The target is a bacterial HTH gntR-type domain-containing protein.

Target sequence: MILHIDQKADEPLYLQIHNQIIAAIARGELRPGAALPSVRALASDLGINLHTVNKAYAVLRDEGYVLMRGRSGAYIADPCEDDRADRARIELAKMEDELFELALAHRARGGSWGEFLECAQTQVARAYGAGERTDVDPASDSASASTVAKTRRGGTSSREAAVGGVH

Starting binder: EEEEEEEYVYEVPEAGLKVRRNPDGTFYAWKTMEDGNIYVLLDLSEEEAEAIVEIAEEDPEKFKDEPFNYFQAELIALVAKKKKKKR

Predicted complex (target, then binder):
Amino acid sequence: MILHIDQKADEPLYLQIHNQIIAAIARGELRPGAALPSVRALASDLGINLHTVNKAYAVLRDEGYVLMRGRSGAYIADPCEDDRADRARIELAKMEDELFELALAHRARGGSWGEFLECAQTQVARAYGAGERTDVDPASDSASASTVAKTRRGGTSSREAAVGGVH
Amino acid sequence: EEEEEEEYVYEVPEAGLKVRRNPDGTFYAWKTMEDGNIYVLLDLSEEEAEAIVEIAEEDPEKFKDEPFNYFQAELIALVAKKKKKKR
């Protein structure tokens, strides 16, 4: 698993760490039980603020991706061993709220309904490996296997103010 | 630095590579690029860490442009080979 830290990027460092660890878990690059570097060692080795690393690990723990062992030990949680329906429901509800906020922001910029959905389909396909279907069944993606290739440009349409007059 | 986290730090200066052992015996490796970008390879076994160091010593240019991308694929193959040998 490769973690890439860009100290000059606009994205806060704790989000860079957080998001990349989640991506690695999703891709199977970090397996359940894998150890993460200690907060102190990672901060010292990379030359980043200790509280930044601690914040990233704390959020990952609260979201159920990471378990803490002692004060500085952390390892990747096993979702199969931690089969808790309550956590799954909580995280699904958070996802639904975040999607709604993204749709509102897109609409406020004049974005169209169709552009949002095309972008969403493209990014879901990308997250699950382009061209592979998962047990998650987006509304139109199962009907148009070739849509993934067609929506390569759609991956940027969420940044265009745009086209909101269609609906 | 803490003595427990520093008990094993290994460097390959020609590649700009550093490697540290976690308390549980797994490893991670990192490289800071000249532009300030930092790349970290997490969750290495001892065999994987040894393989990374060996590759970095033999061919430092593999780490020059996109550290670990080429190596990640080769590392997976090397580890699979070693596991079959150990049966």

Every structure and every verdict on binding here comes from a prediction, not a measurement.

What happens with N to S at binder position 37, L to K at 41 and F to W at 68? Binder N37 hydrogen-bonds to target H4, while the other two rest against target I2.

Result: The variant is predicted to bind far more weakly, so the starting binder remains the parent sequence. Serine loses the hydrogen bond and lysine leaves target I2, though tryptophan still reaches it. Either loss may contribute.

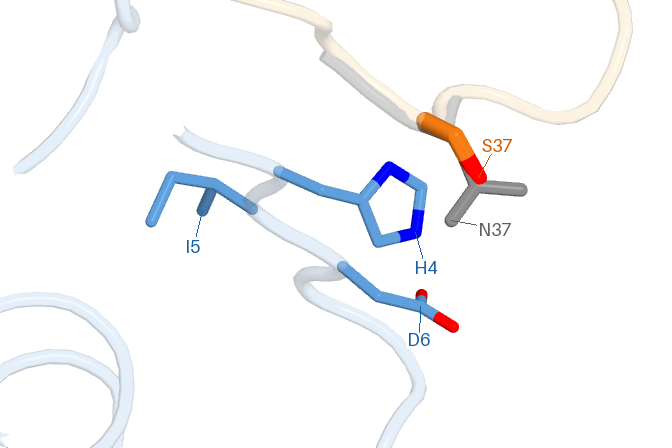
N to S at position 37 near target H4, I5 and D6, with the old side chain gray, the new one orange and target residues blue. Throughout, dashed lines are the polar contacts of just the one model drawn; the description keeps to bonds found in a majority of the models.

How does the binder fare with N to W at position 37 and Y to I at 39? Both original residues lie in its fourth strand and hydrogen-bond to target H4.

Result: By the model, it is much less likely to bind. No reliable pose emerges, so the importance of those hydrogen bonds can only be guessed.

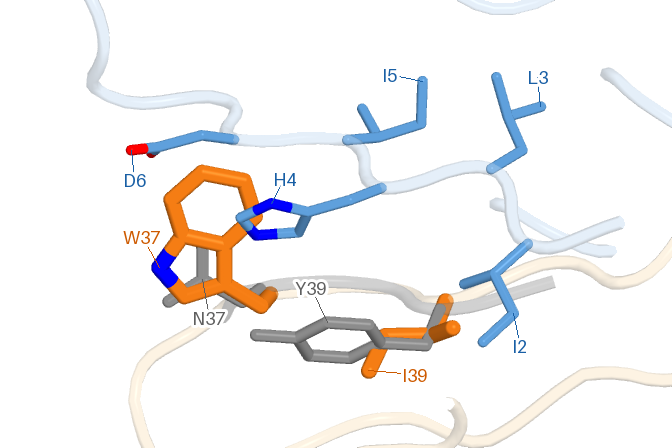
N to W at position 37 and Y to I at 39, overlaid on the parent's pose beside target I2 through D6.

What about V to A at position 40 and N to H at 69? Binder V40 pairs its backbone with target L3 and contacts target L3 and L46; binder N69, in the third helix, grazes target I2.

Result: This variant is predicted to bind more tightly and becomes the parent sequence. Alanine keeps the backbone bond but sheds the packing, and histidine makes no lasting contact. Binder R20 and Y28 now reach target A41 and L42, respectively, perhaps because a smaller residue lets the sheet settle closer, though neither substitution is tested alone.

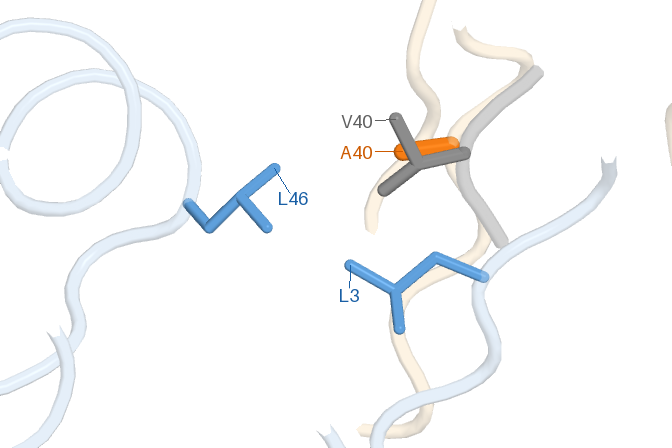
V to A at position 40, with target L3 and L46.

What follows from I to P at position 38, L to V at 41 and F to L at 68? Binder I38 shares a backbone hydrogen bond with target I5 and touches target L46; the other two contact target I2.

Result: Predicted binding is far worse, and the binder cannot be placed with confidence. Proline lacks a backbone NH and may disrupt strand pairing, although the smaller residues at 41 and 68 could also matter.

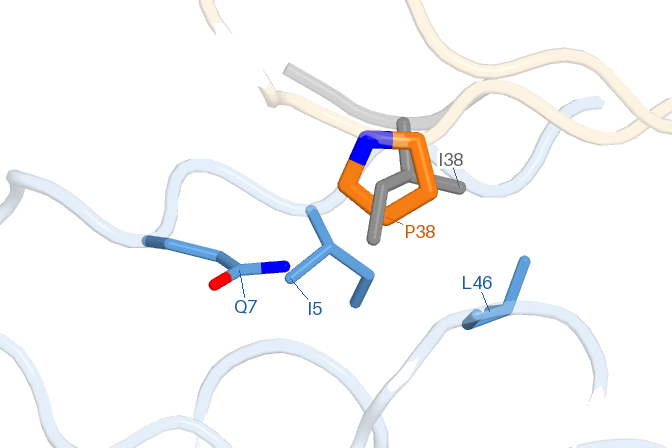
I to P at position 38, with target I5, Q7 and L46.

How do D to S at position 24 and L to M at 41 compare? Binder D24, in a loop, forms a salt bridge with target R69, and binder L41 lies against target M1 and I2.

Result: The pair is predicted to bind better, and both substitutions are carried forward. Serine gives up the salt bridge and only brushes target A35. Methionine stays on target I2, now joined by binder H69. These contacts do not clearly explain the gain.

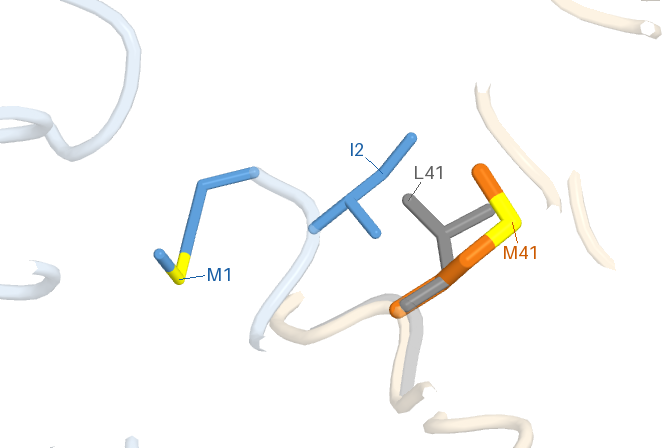
L to M at position 41, with target M1 and I2.

What comes of E to S at position 1, E to D at 5 and N to L at 22? The first two have no stable target contact, while binder N22, in the second strand, skims target P37.

Result: Tighter binding is predicted, making this the new parent sequence. Leucine settles against target A35 and P37, while binder positions 1 and 5 stay out of contact. Covering that nonpolar patch is a plausible cause, although all three changed together.

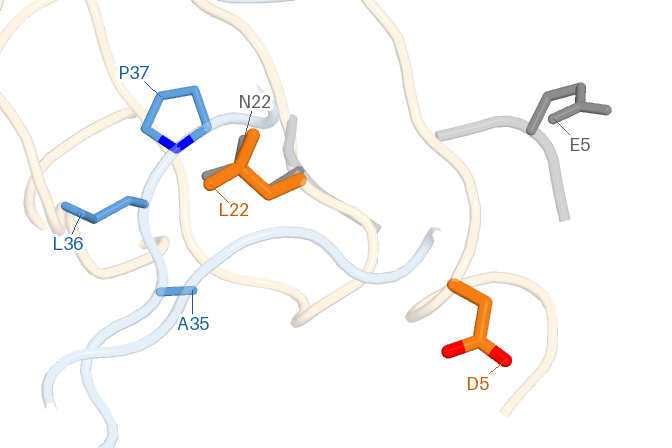
N to L at position 22 and E to D at 5, with target A35, L36 and P37.

What if the substitutions are L to D at position 22, Y to E at 39 and F to L at 68? The outgoing residues contact target A35 and P37, target H4 and target I2, respectively.

Result: The variant is predicted to bind much worse. All three new side chains make only glancing contact. The likely cost is thinner packing at three sites, along with a charge beside a nonpolar patch.

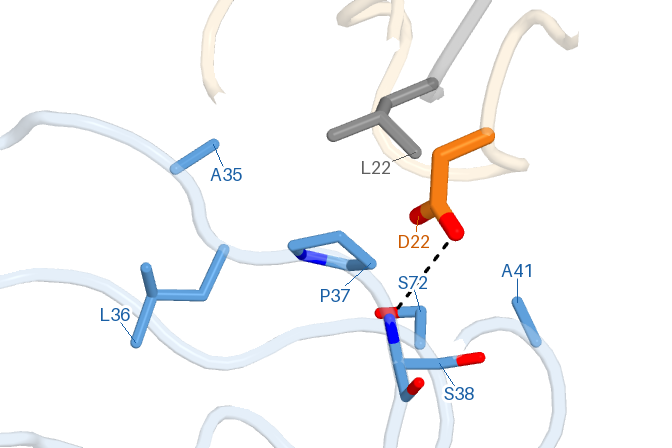
L to D at position 22, with target residues including A35, L36 and P37.

What is the effect of L to E at position 22 and Y to R at 28? Binder L22 covers target A35 and P37. Binder Y28, in the third strand, touches target P37 and L42 and hydrogen-bonds to target D45.

Result: Binding becomes far less likely, by the model. Both new residues touch target P37, and arginine forms a salt bridge with target D45, but their packing against target A35 and L42 disappears. An added charge pair apparently cannot replace that nonpolar coverage.

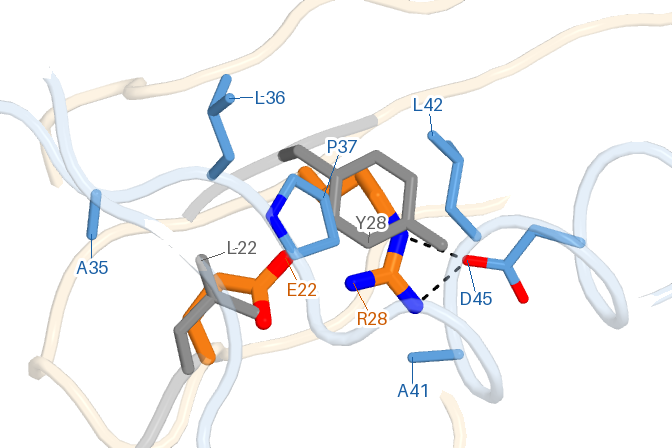
Y to R at position 28 and L to E at 22, near target A35, P37, L42 and D45.

Where do Y to Q at position 28, I to V at 38 and L to S at 42 lead? Binder Y28 spans target P37, L42 and D45; binder I38 touches target L46; and the binder's own L42 contacts target M1 and P37.

Result: The model predicts much weaker binding and offers no dependable pose. Shrinking three interface side chains probably removes too much hydrophobic surface, but there are no contacts to confirm this.

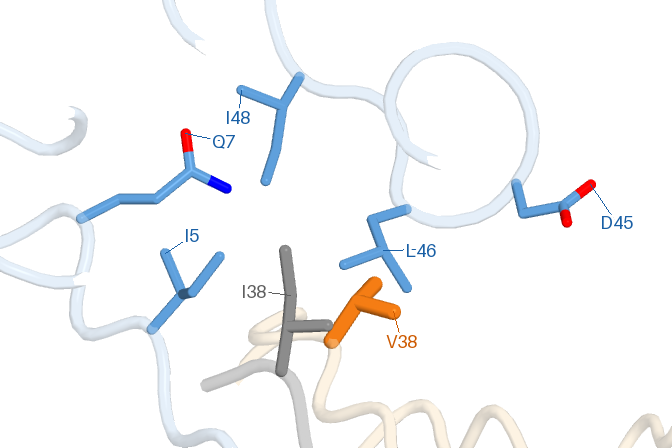
I to V at position 38, overlaid on the parent's pose near target I5, Q7 and L46.

How about L to N at position 22 and M to L at 41, both returns to starting residues? Binder L22 sits on target A35 and P37, and binder M41 on target I2.

Result: This variant is predicted to bind worse. Leucine maintains contact with target I2, whereas asparagine hardly reaches its patch. That supports a nonpolar residue at binder position 22 without isolating its effect.

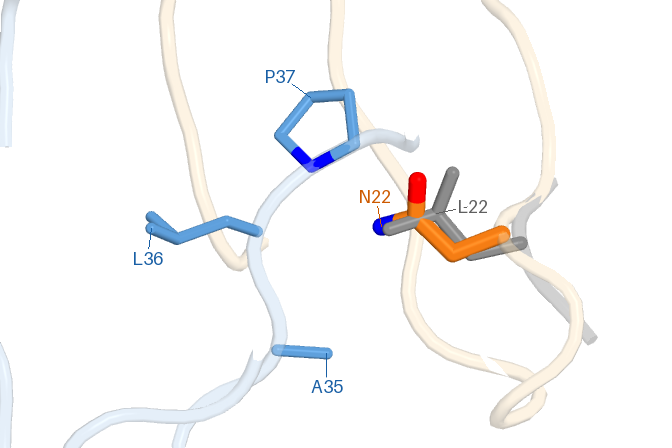
L to N at position 22, with target A35, L36 and P37.

What happens with R to A at position 20, S to E at 24 and Y to E at 39? Binder R20 touches target A41 and forms a salt bridge with target D45. Binder S24 grazes target A35, and binder Y39 leans on target H4.

Result: Far weaker binding is predicted. Alanine loses both contacts, although binder E24 gains a salt bridge to target R69 and binder E39 a hydrogen bond to target H4. The bridge to target D45 may be worth more than these replacements.

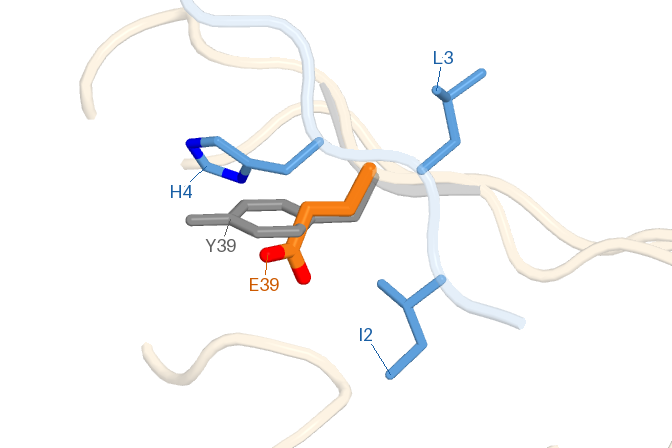
Y to E at position 39, with target I2, L3 and H4.

What do M to K at position 41 and L to P at 78 do? Binder M41 contacts target I2, while binder L78, in the third helix, has no steady partner on the target.

Result: Predicted binding is about the same, and the parent sequence is retained. Lysine only brushes target M1 and I2, and proline stays off the interface. Close packing from position 41 therefore seems dispensable here.

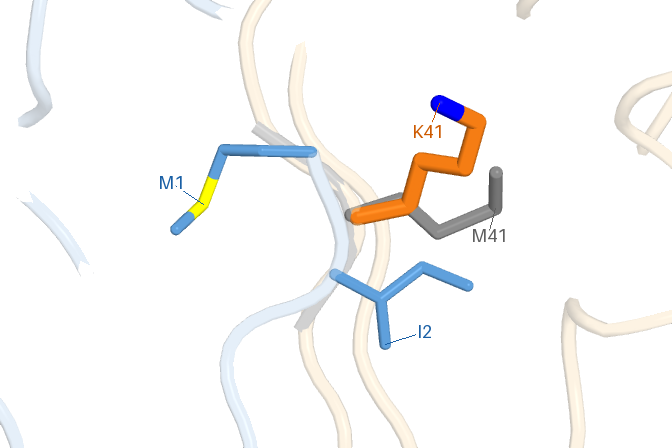
M to K at position 41, with target M1 and I2.

How does a variant with L to K at position 22, W to R at 30 and L to F at 42 fare? Binder L22 covers target A35 and P37. Binder W30 hydrogen-bonds to the backbone of target D45 and touches target L46, while binder L42 meets target M1 and P37.

Result: It is much less likely to bind, by the model. The pose shifts: phenylalanine adds target L3 and L36, but lysine loses its packing, arginine misses target L46, and binder Y28 leaves target P37 and L42. Extra bulk, new charges or both may unseat the sheet.

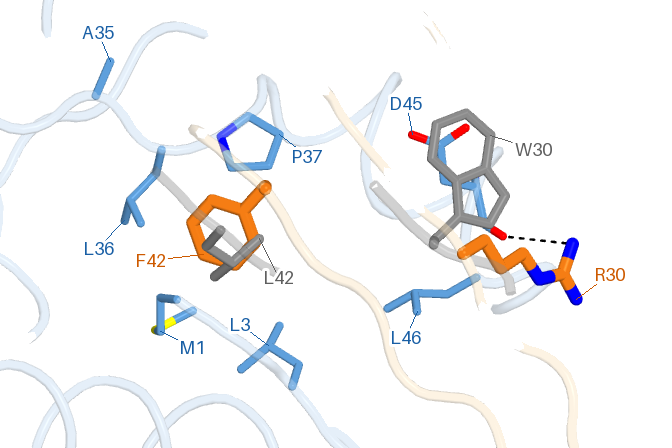
L to F at position 42 and W to R at 30, near target M1, L3, P37, D45 and L46.

What about R to H at position 20 and Y to I at 28? Both current residues engage target D45, through a salt bridge and a hydrogen bond, respectively.

Result: The binder is predicted to bind far worse. Histidine scarcely reaches target D45, and isoleucine retains only target P37. Depriving the carboxylate of two partners is the likely reason.

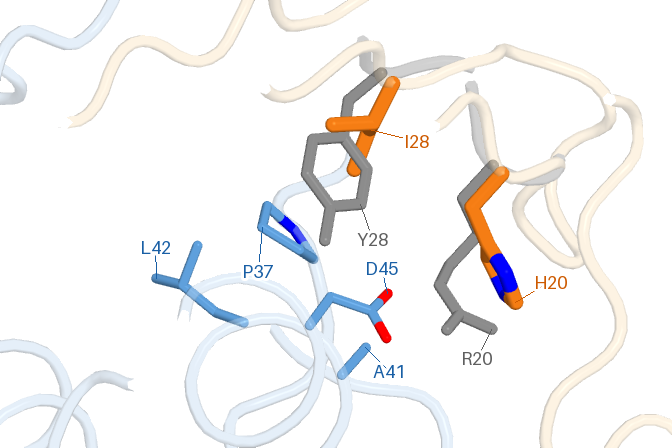
Y to I at position 28 and R to H at 20, with target P37, A41, L42 and D45.

What follows from N to S at position 37, M to L at 41 and F to Y at 68? Binder N37 hydrogen-bonds to target H4, and the other two touch target I2.

Result: The variant is predicted to bind more weakly. Serine keeps the hydrogen bond this time, and both other residues still meet target I2, though binder Q72 no longer does. The contacts offer little explanation.

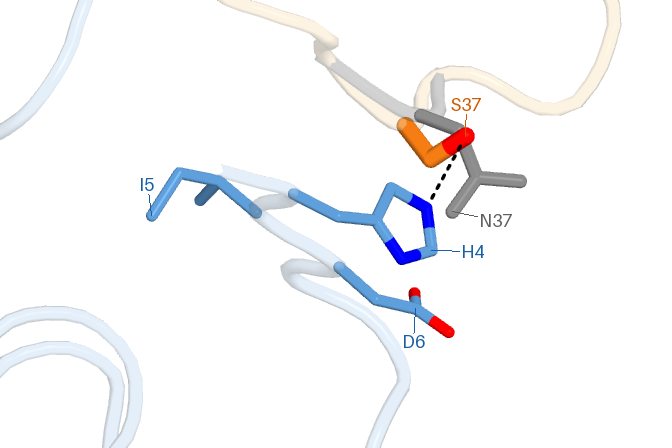
N to S at position 37, with target H4, I5 and D6.

What comes of Y to W at position 28 and D to L at 43? Binder Y28 lies across target P37, L42 and D45, and binder D43, in a loop, touches target A34.

Result: Much worse binding is predicted. Yet tryptophan keeps the hydrogen bond to target D45 and adds target L46, while leucine reaches target L30, A34 and A35. Binder R20 loses target A41 and binder L22 loses target A35, so the new residues may disturb their neighbours' fit.

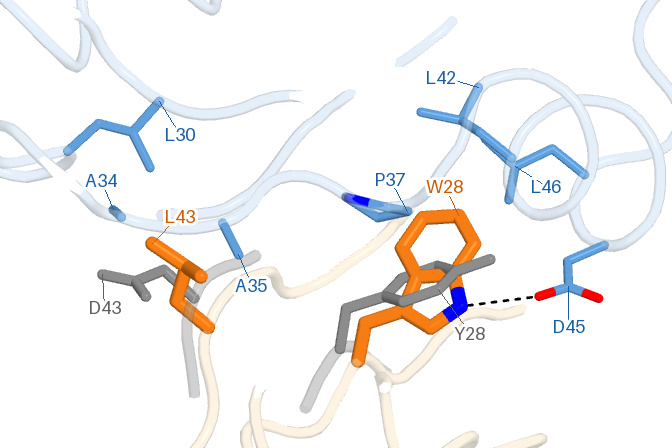
Y to W at position 28 and D to L at 43, near target L30, A34, D45 and L46.

How do W to L at position 30 and I to L at 38 compare? Both outgoing residues touch target L46, and binder W30 also hydrogen-bonds to the backbone of target D45.

Result: By the model, this variant is less likely to bind. Binder L38 adds contacts with target I5 and Q7, and binder L30 keeps its packing but cannot supply the hydrogen bond. That loss, with reduced packing from binder L22 and Y28, may outweigh the additions.

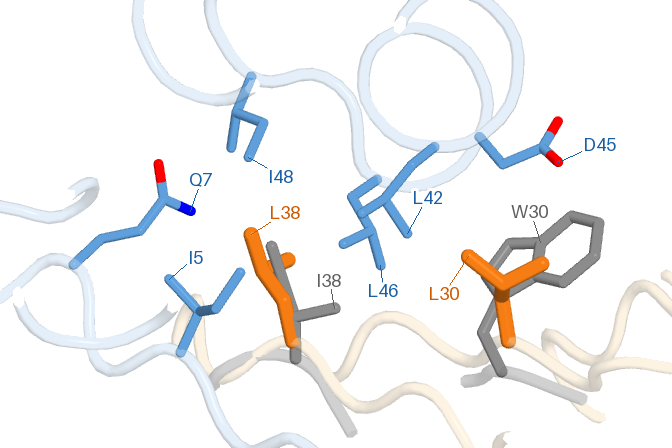
I to L at position 38 and W to L at 30, near target I5, Q7, D45 and L46.

The best design overall is predicted to bind far better than the start, with a confidently modelled interface. It carries E to S at position 1, E to D at 5, N to L at 22, D to S at 24, V to A at 40, L to M at 41 and N to H at 69.

Final binder: SEEEDEEYVYEVPEAGLKVRRLPSGTFYAWKTMEDGNIYAMLDLSEEEAEAIVEIAEEDPEKFKDEPFHYFQAELIALVAKKKKKKR

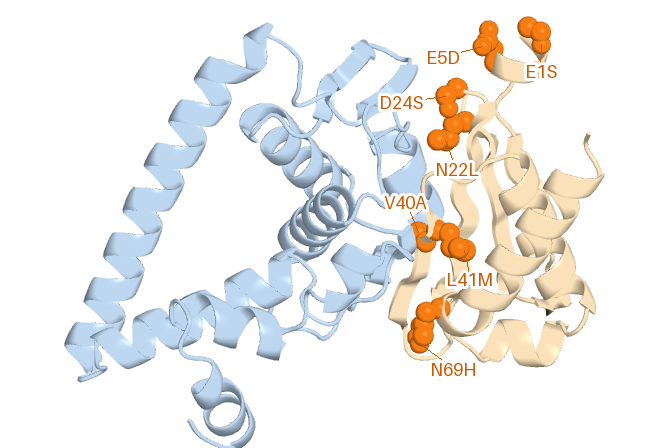
The final complex, with the target pale blue, the binder pale orange and side chains that differ from the start as orange spheres.

What does this target want from a binder? The predictions favor a strand whose positions 38, 40 and 42 pair with the backbone of target I5, L3 and M1, carrying isoleucine, a small alanine and leucine. Alongside, binder N37 and Y39 meet target H4, while binder M41, F68, H69 and Q72 surround target I2, with some latitude at 41.

On the neighbouring strands, they favor a nonpolar residue at binder position 22 over target A35 and P37. Target D45 is best served by binder R20, Y28 and W30, which combine a salt bridge and hydrogen bonds with nonpolar packing nearby.

Because substitutions came in groups, individual preferences remain inferences. Still, the predictions argue against proline in the pairing strand, polar or charged residues at binder position 22, and replacing the partners of target D45, even with a larger side chain that touches more of the target.